Mutations in an antibody Fv designed against a DUF3343 domain protein

The target is a DUF3343 domain-containing protein from Actinomycetota, and the sequence used may be a single domain of it. The binding site spans a helix face, several strand residues and the loops around them.

Target sequence: MNESNCYVILFDSTHQALSGEKALKEGGIKHAVINTPREFSVDCGISLRVEPHLKDDAVSALDAGGVMHAGVEPYRSRWK

Starting Fv: VH: EVQLQQSGPELVRPGASMKISCKASGYTFTDYLMNWVKQSHGKNLEWIGLIFPKEGFTSYNQKFKGKATLTVDKSSSTAYMELLSLTSEDSAVYYCARLDIESGDKPGGSYWGQGTTLTVSS VL: QAVVTQESALTTSPGETVTLTCRSSTGAITEFHNPNWVQEKPDHLFTGLIGGTSNRTPGVPARFSGSLIGDKAALTITGAQTEDEAIYFCALFYSFIWVFGGGTKLTVL

Heavy- and light-chain residues of the binder carry the prefixes H: and L:, and target residues carry none. Numbering is sequential along each chain. Each step is compared with the parent, the best design up to that point. All structures, and all gains, losses and neutral effects, are computed rather than measured.

Step 1 is L:F93L, in CDR-L3, where the phenylalanine rests on the strand residue V33. If the binder takes on this mutation, its engagement with the target is predicted to be impaired. The leucine makes no lasting contact, and heavy-chain hydrogen bonds to N35 and Y75 are lost, although one to S77 appears. The shorter side chain probably cannot cover V33 as the ring does.

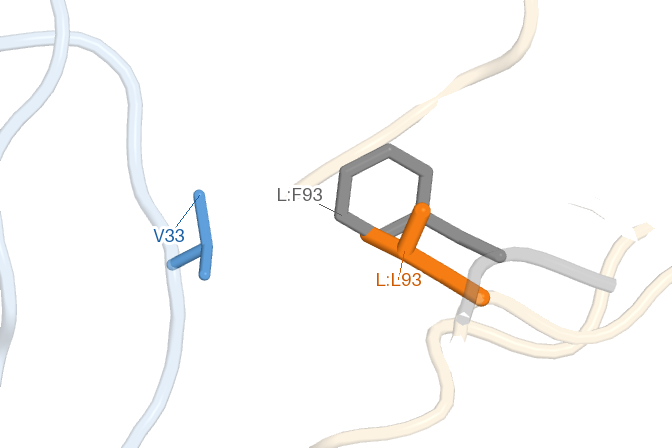
L:F93L near V33, with the old side chain in gray, the new one in orange and target residues in blue. Only one of the repeated predictions is pictured each time, with dashes for its possible hydrogen bonds; the discussion ignores those that don't recur across predictions.

Step 2 is H:E55G/L:F93Y. H:E55, in CDR-H2, lies against S13 and T14 and hydrogen-bonds to both the side chain and backbone of T14, while L:F93 touches V33. The computed effect on binding is strongly detrimental, and no reliable complex is obtained. Glycine removes the hydrogen-bonding side chain and tyrosine adds a hydroxyl at a nonpolar contact, but this step cannot apportion the loss.

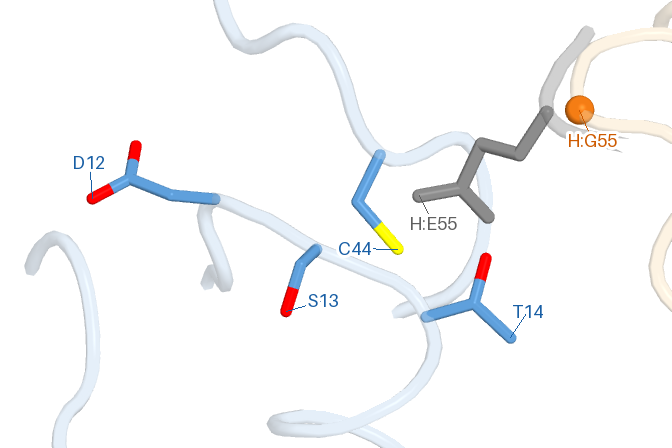
H:E55G with target residues D12, S13, T14 and C44.

Step 3 is H:F52W/L:F96L. H:F52 covers G45 and I46, and L:F96, in CDR-L3, sits among T14, L18, V33 and I46. For this variant, the predicted affinity declines. The tryptophan keeps the contacts of H:F52, whereas the leucine retains only L18. Poorer filling of this largely hydrophobic patch is a plausible cause, though the tryptophan may also contribute.

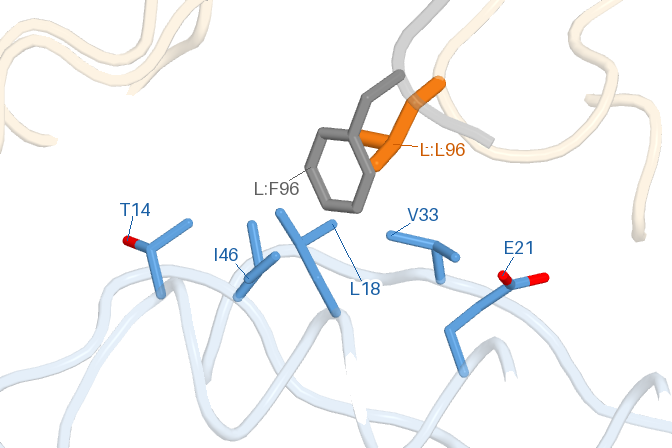
L:F96L with target residues T14, L18, E21, V33 and I46.

Step 4 is H:D105T, in CDR-H3. The aspartate packs against P37 and hydrogen-bonds to the backbone of R38. Under H:D105T, modelled binding is worse. The threonine has no persistent target contact, and H:P107 leaves W79. A carboxylate likely suits the backbone NH and nearby positive charge of R38 better than a neutral, branched side chain.

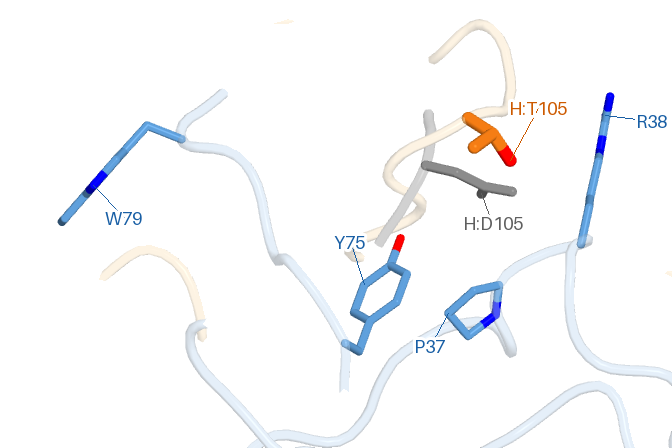
H:D105T with target residues P37, R38, Y75 and W79.

Step 5, H:D105F, replaces the same aspartate beside P37 and R38 with an aromatic residue. With this mutation, engagement is expected to be impaired. The ring lies against N35 and R38 but cannot make the aspartate's hydrogen bond, and the loop loses its contact from H:P107 to W79 and its bond from H:G104 to Y75. Added nonpolar surface apparently does not compensate.

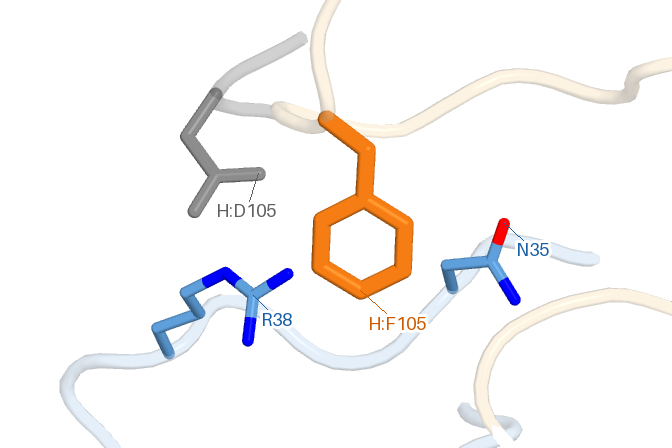
H:D105F with N35 and R38, the parent superposed on the variant's pose.

Step 6 is H:S103G/L:F96D. H:S103 only grazes N35 and W79, while L:F96 fills the patch around L18, V33 and I46. The predicted effect on binding is severely detrimental, leaving no dependable pose. A carboxylate among nonpolar residues, close to the acidic E21, would be costly, although glycine could also loosen CDR-H3.

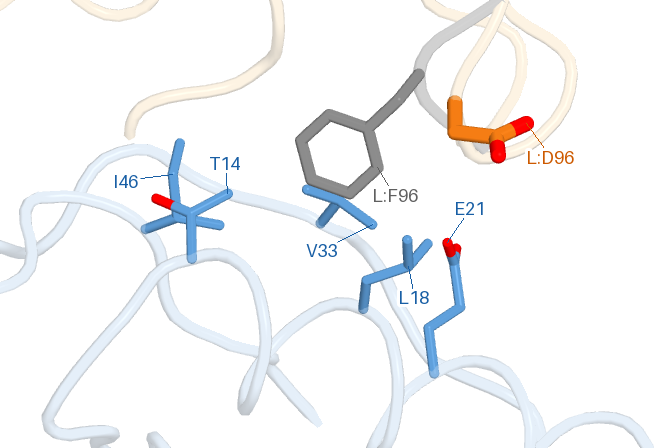
L:F96D superposed on the parent's pose, with T14, L18, E21, V33 and I46.

Step 7 is H:D105E/L:F96H, altering both the aspartate that meets P37 and R38 and the ring that meets T14, L18, V33 and I46. For this pair, the computed affinity falls sharply, and the Fv cannot be placed with confidence. Histidine is smaller and more polar than phenylalanine, and glutamate may overshoot the R38 backbone. Either could be responsible.

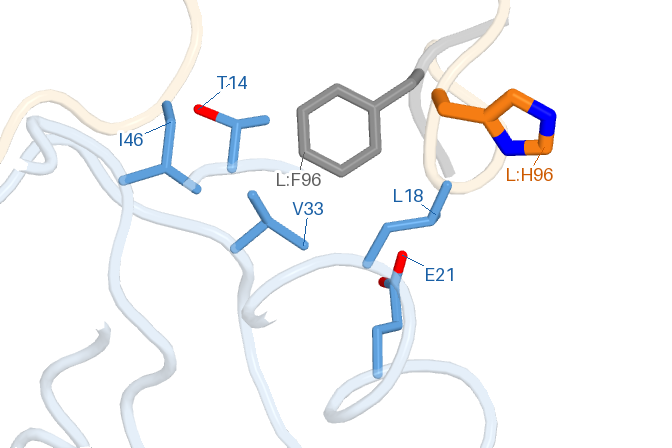
L:F96H superposed on the parent's pose, with T14, L18, E21, V33 and I46.

Step 8 is L:N34K, in CDR-L1, where the asparagine makes only marginal contact with V33. Under L:N34K, predicted binding is much worse, and no trustworthy complex emerges. With no pose to inspect, the cause is uncertain, but a long, charged side chain may be hard to accommodate against this nonpolar stretch of strand.

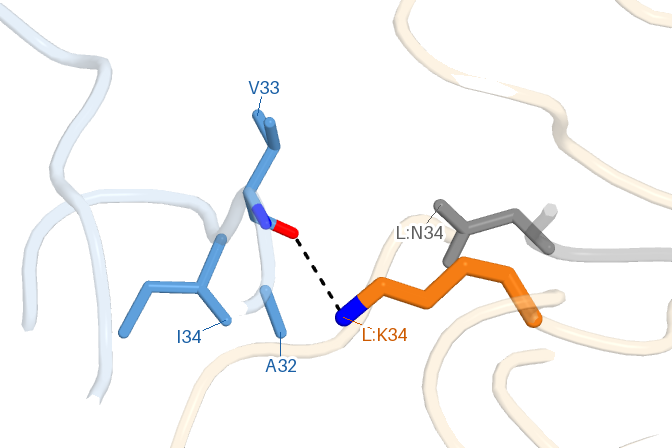
L:N34K with target residues A32, V33 and I34.

Step 9 is H:E55T, at the glutamate that touches S13 and hydrogen-bonds to T14. If the binder takes on H:E55T, its modelled engagement is impaired. The threonine still packs and hydrogen-bonds with T14 but loses S13 and the bond to the T14 backbone, and neighboring H:F57 leaves H15. The reach and carboxylate of glutamate seem better suited to this end of the helix.

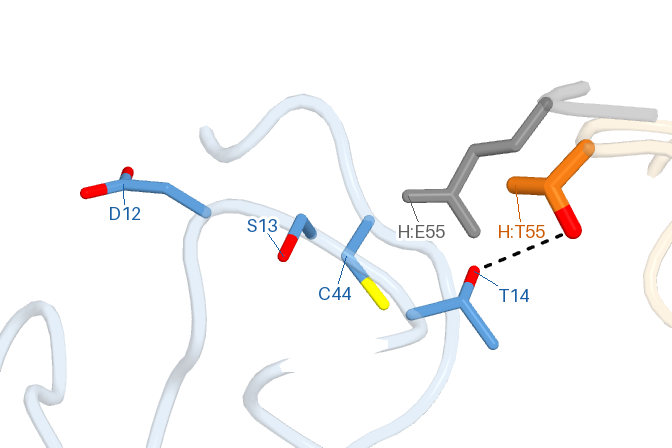
H:E55T with target residues D12, S13, T14 and C44.

Step 10 is L:F96A, which removes the ring lying on T14, L18, V33 and I46 and changes nothing else. The computed effect on binding is strongly detrimental, with no credible pose remaining. The ring appears to anchor the Fv between helix and strands, so its replacement could be enough to explain the losses in steps 3, 6 and 7.

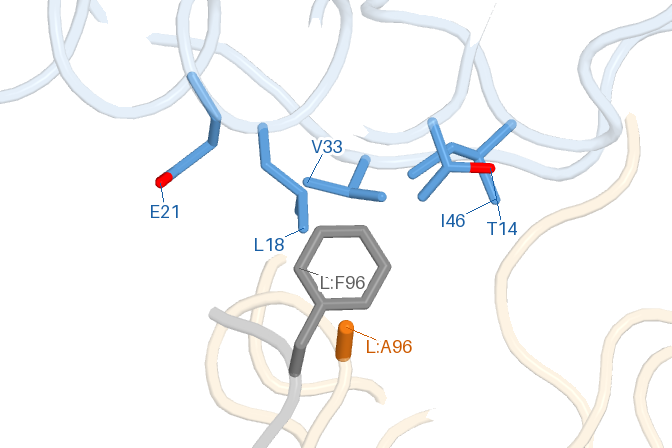
L:F96A with target residues T14, L18, E21, V33 and I46.

Step 11 is H:K106I, in CDR-H3. The lysine lies against the like-charged R38, and its backbone hydrogen-bonds to W79. For this variant, the predicted affinity holds steady, and the parent is retained. The isoleucine merely brushes R78 and W79, while the backbones of H:S103 and H:G104 form bonds to W79 and N35. Relief from repulsion may offset the lost packing.

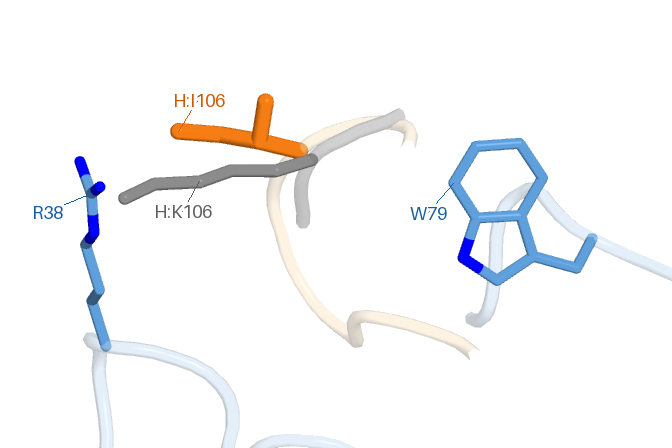
H:K106I with target residues R38 and W79.

Step 12 is H:L33F/L:N34Q. H:L33, in CDR-H1, has no stable target contact, and L:N34 only just reaches V33. Under these mutations, predicted binding is better, and the variant becomes the parent. H:F33 packs against I46 and L:Q34 hydrogen-bonds to the V33 backbone, while the H:D31 bond to N35 is lost. Both larger side chains seem to close a gap, the glutamine without the charge that lysine brought, but neither can be credited alone.

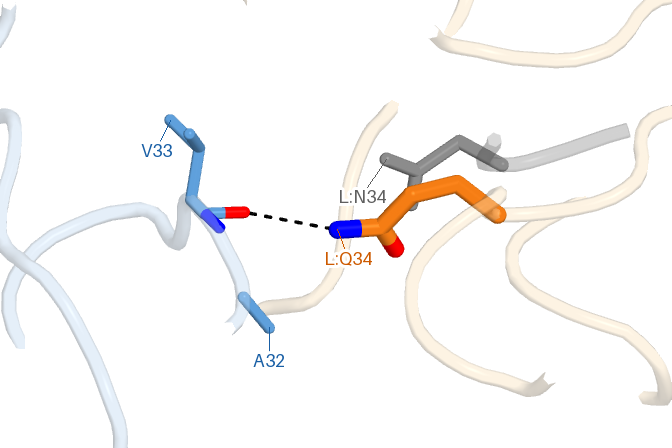
L:N34Q with target residues A32 and V33.

Step 13 is L:Q34I, at the glutamine now bonded to the V33 backbone. With this mutation, engagement is expected to be impaired. The isoleucine hardly touches V33, and H:E102 loses its packing on W79. Although valine is hydrophobic, what it offers this position seems to be its polar backbone, which an aliphatic side chain cannot satisfy.

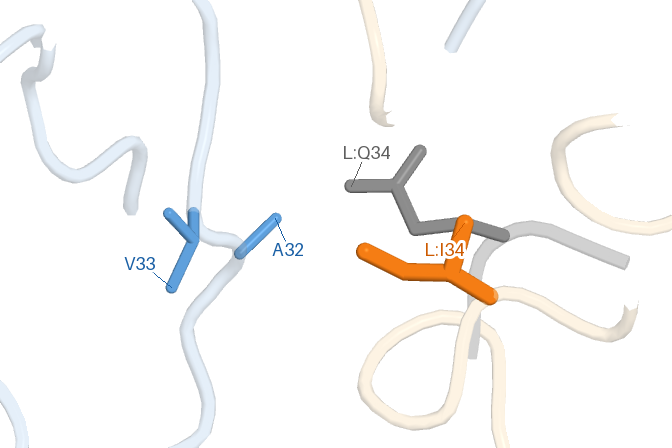
L:Q34I with target residues A32 and V33.

Step 14 is L:T30E, in CDR-L1, where the threonine makes no consistent contact with the target. The computed effect on binding is favorable, and the mutation is carried forward. The glutamate lies along the loop residue K30 and forms a salt bridge with it. Because no other contact changes, this added charge pair at the rim is the likely source of the gain.

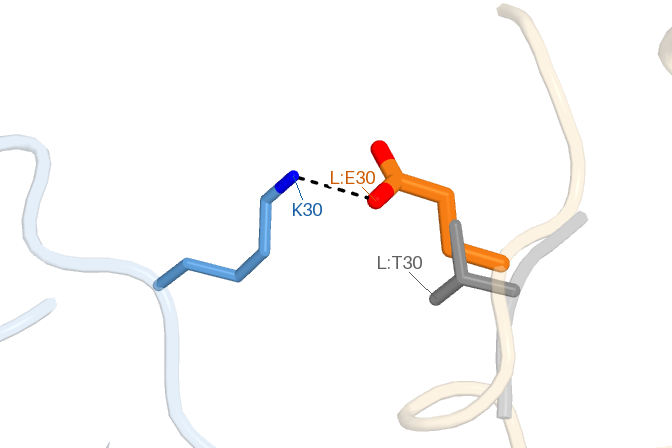
L:T30E with target residue K30.

Step 15 is H:F33P, replacing the ring that rests on I46. For this variant, the modelled affinity is essentially unchanged, and the parent stays. The proline only skims N35, but H:F57 takes up contact with I46, and H:E55 trades its bonds to T14 for one to the G45 backbone. The ring at H:33 thus appears dispensable, perhaps because CDR-H2 can compensate.

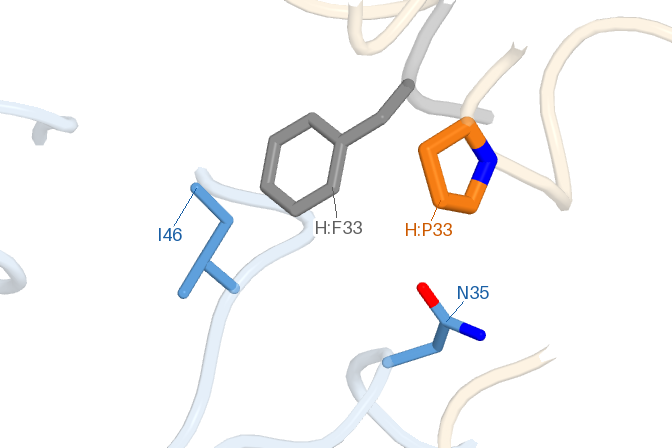
H:F33P with target residues N35 and I46.

Step 16 is L:F93Y, adding a hydroxyl to the ring that contacts V33. Under L:F93Y, predicted binding is much worse. The tyrosine still packs against V33, so the contacts do not explain a loss this large. A buried hydroxyl without a partner is one possibility. The result suggests that this mutation could account for much of the loss in step 2.

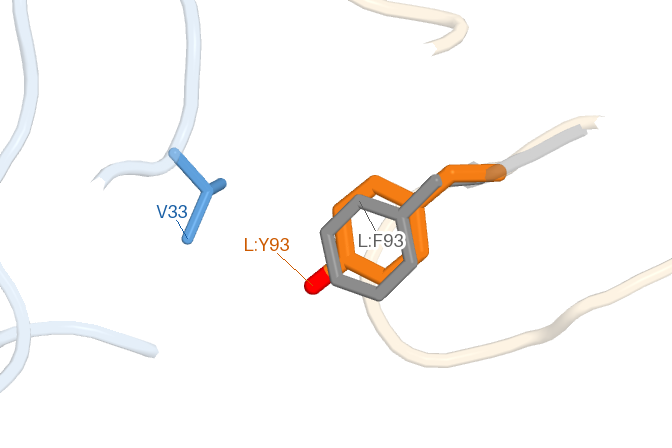
L:F93Y with target residue V33.

Step 17 is L:E31D, in CDR-L1. The glutamate forms a salt bridge with R49 but also lies near the like-charged E51. If the binder takes on L:E31D, its predicted engagement is enhanced, and the mutation is kept. The aspartate retains both the salt bridge and the proximity to E51. Elsewhere, L:S95 gains packing on K25 and H:E55 loses its bond to the T14 backbone. These changes offer no clear explanation, though the shorter side chain may give up less flexibility on pairing with R49.

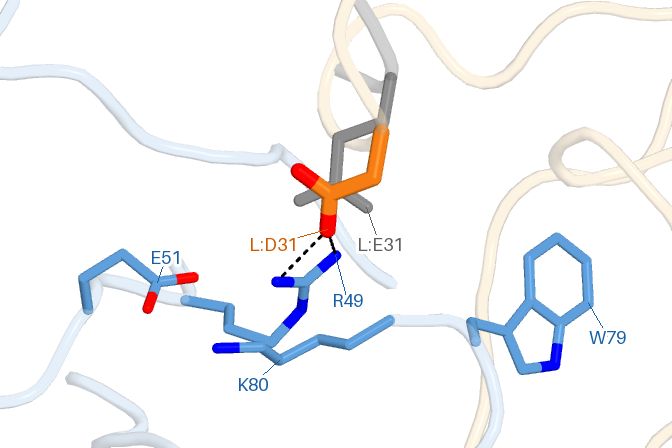
L:E31D with target residues R49, E51, W79 and K80.

The best design overall carries H:L33F/L:T30E/L:E31D/L:N34Q. It is predicted to bind far better than the starting Fv, and its interface is modelled with confidence.

Final Fv: VH: EVQLQQSGPELVRPGASMKISCKASGYTFTDYFMNWVKQSHGKNLEWIGLIFPKEGFTSYNQKFKGKATLTVDKSSSTAYMELLSLTSEDSAVYYCARLDIESGDKPGGSYWGQGTTLTVSS VL: QAVVTQESALTTSPGETVTLTCRSSTGAIEDFHQPNWVQEKPDHLFTGLIGGTSNRTPGVPARFSGSLIGDKAALTITGAQTEDEAIYFCALFYSFIWVFGGGTKLTVL

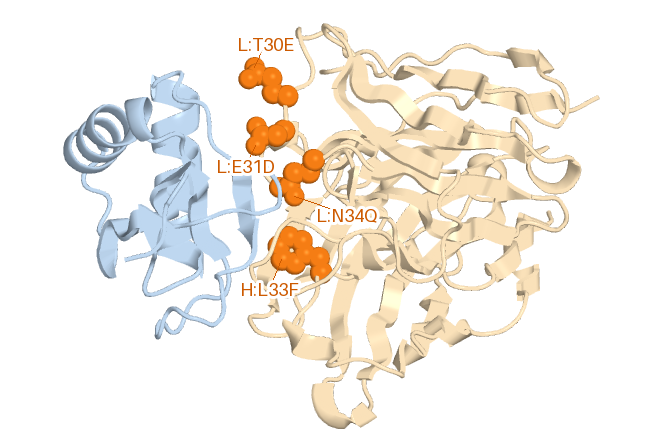
The final complex, with the target in pale blue, the binder in pale orange and side chains that differ from the start as orange spheres.

For this target, the predictions favor aromatic cover of the hydrophobic surface formed by L18, V33 and I46. Phenylalanine is preferred at L:96 and L:93, where every variant carrying a substitution scores below its parent in predicted binding. H:F52, H:F57, H:I101 and L:F32 supply further packing in the final model, although their individual importance is not established. H:33 accepts proline as well as phenylalanine.

Around this core, the predictions favor polar groups of suitable reach. L:Q34 bonds to the V33 backbone, H:E102 pairs backbone to backbone with N35, and H:E55 bonds to T14 and the G45 backbone. The target's basic residues are met by acids: L:E30 at K30, L:D31 and H:E102 at R49, and H:D31 at R38. Aspartate is also preferred at H:105, although it makes no steady contact in the final model, while H:106 tolerates isoleucine.

The predictions disfavor smaller or more polar residues at L:96, leucine or tyrosine at L:93, lysine or isoleucine at L:34, and the loss of the carboxylate at H:55 or H:105.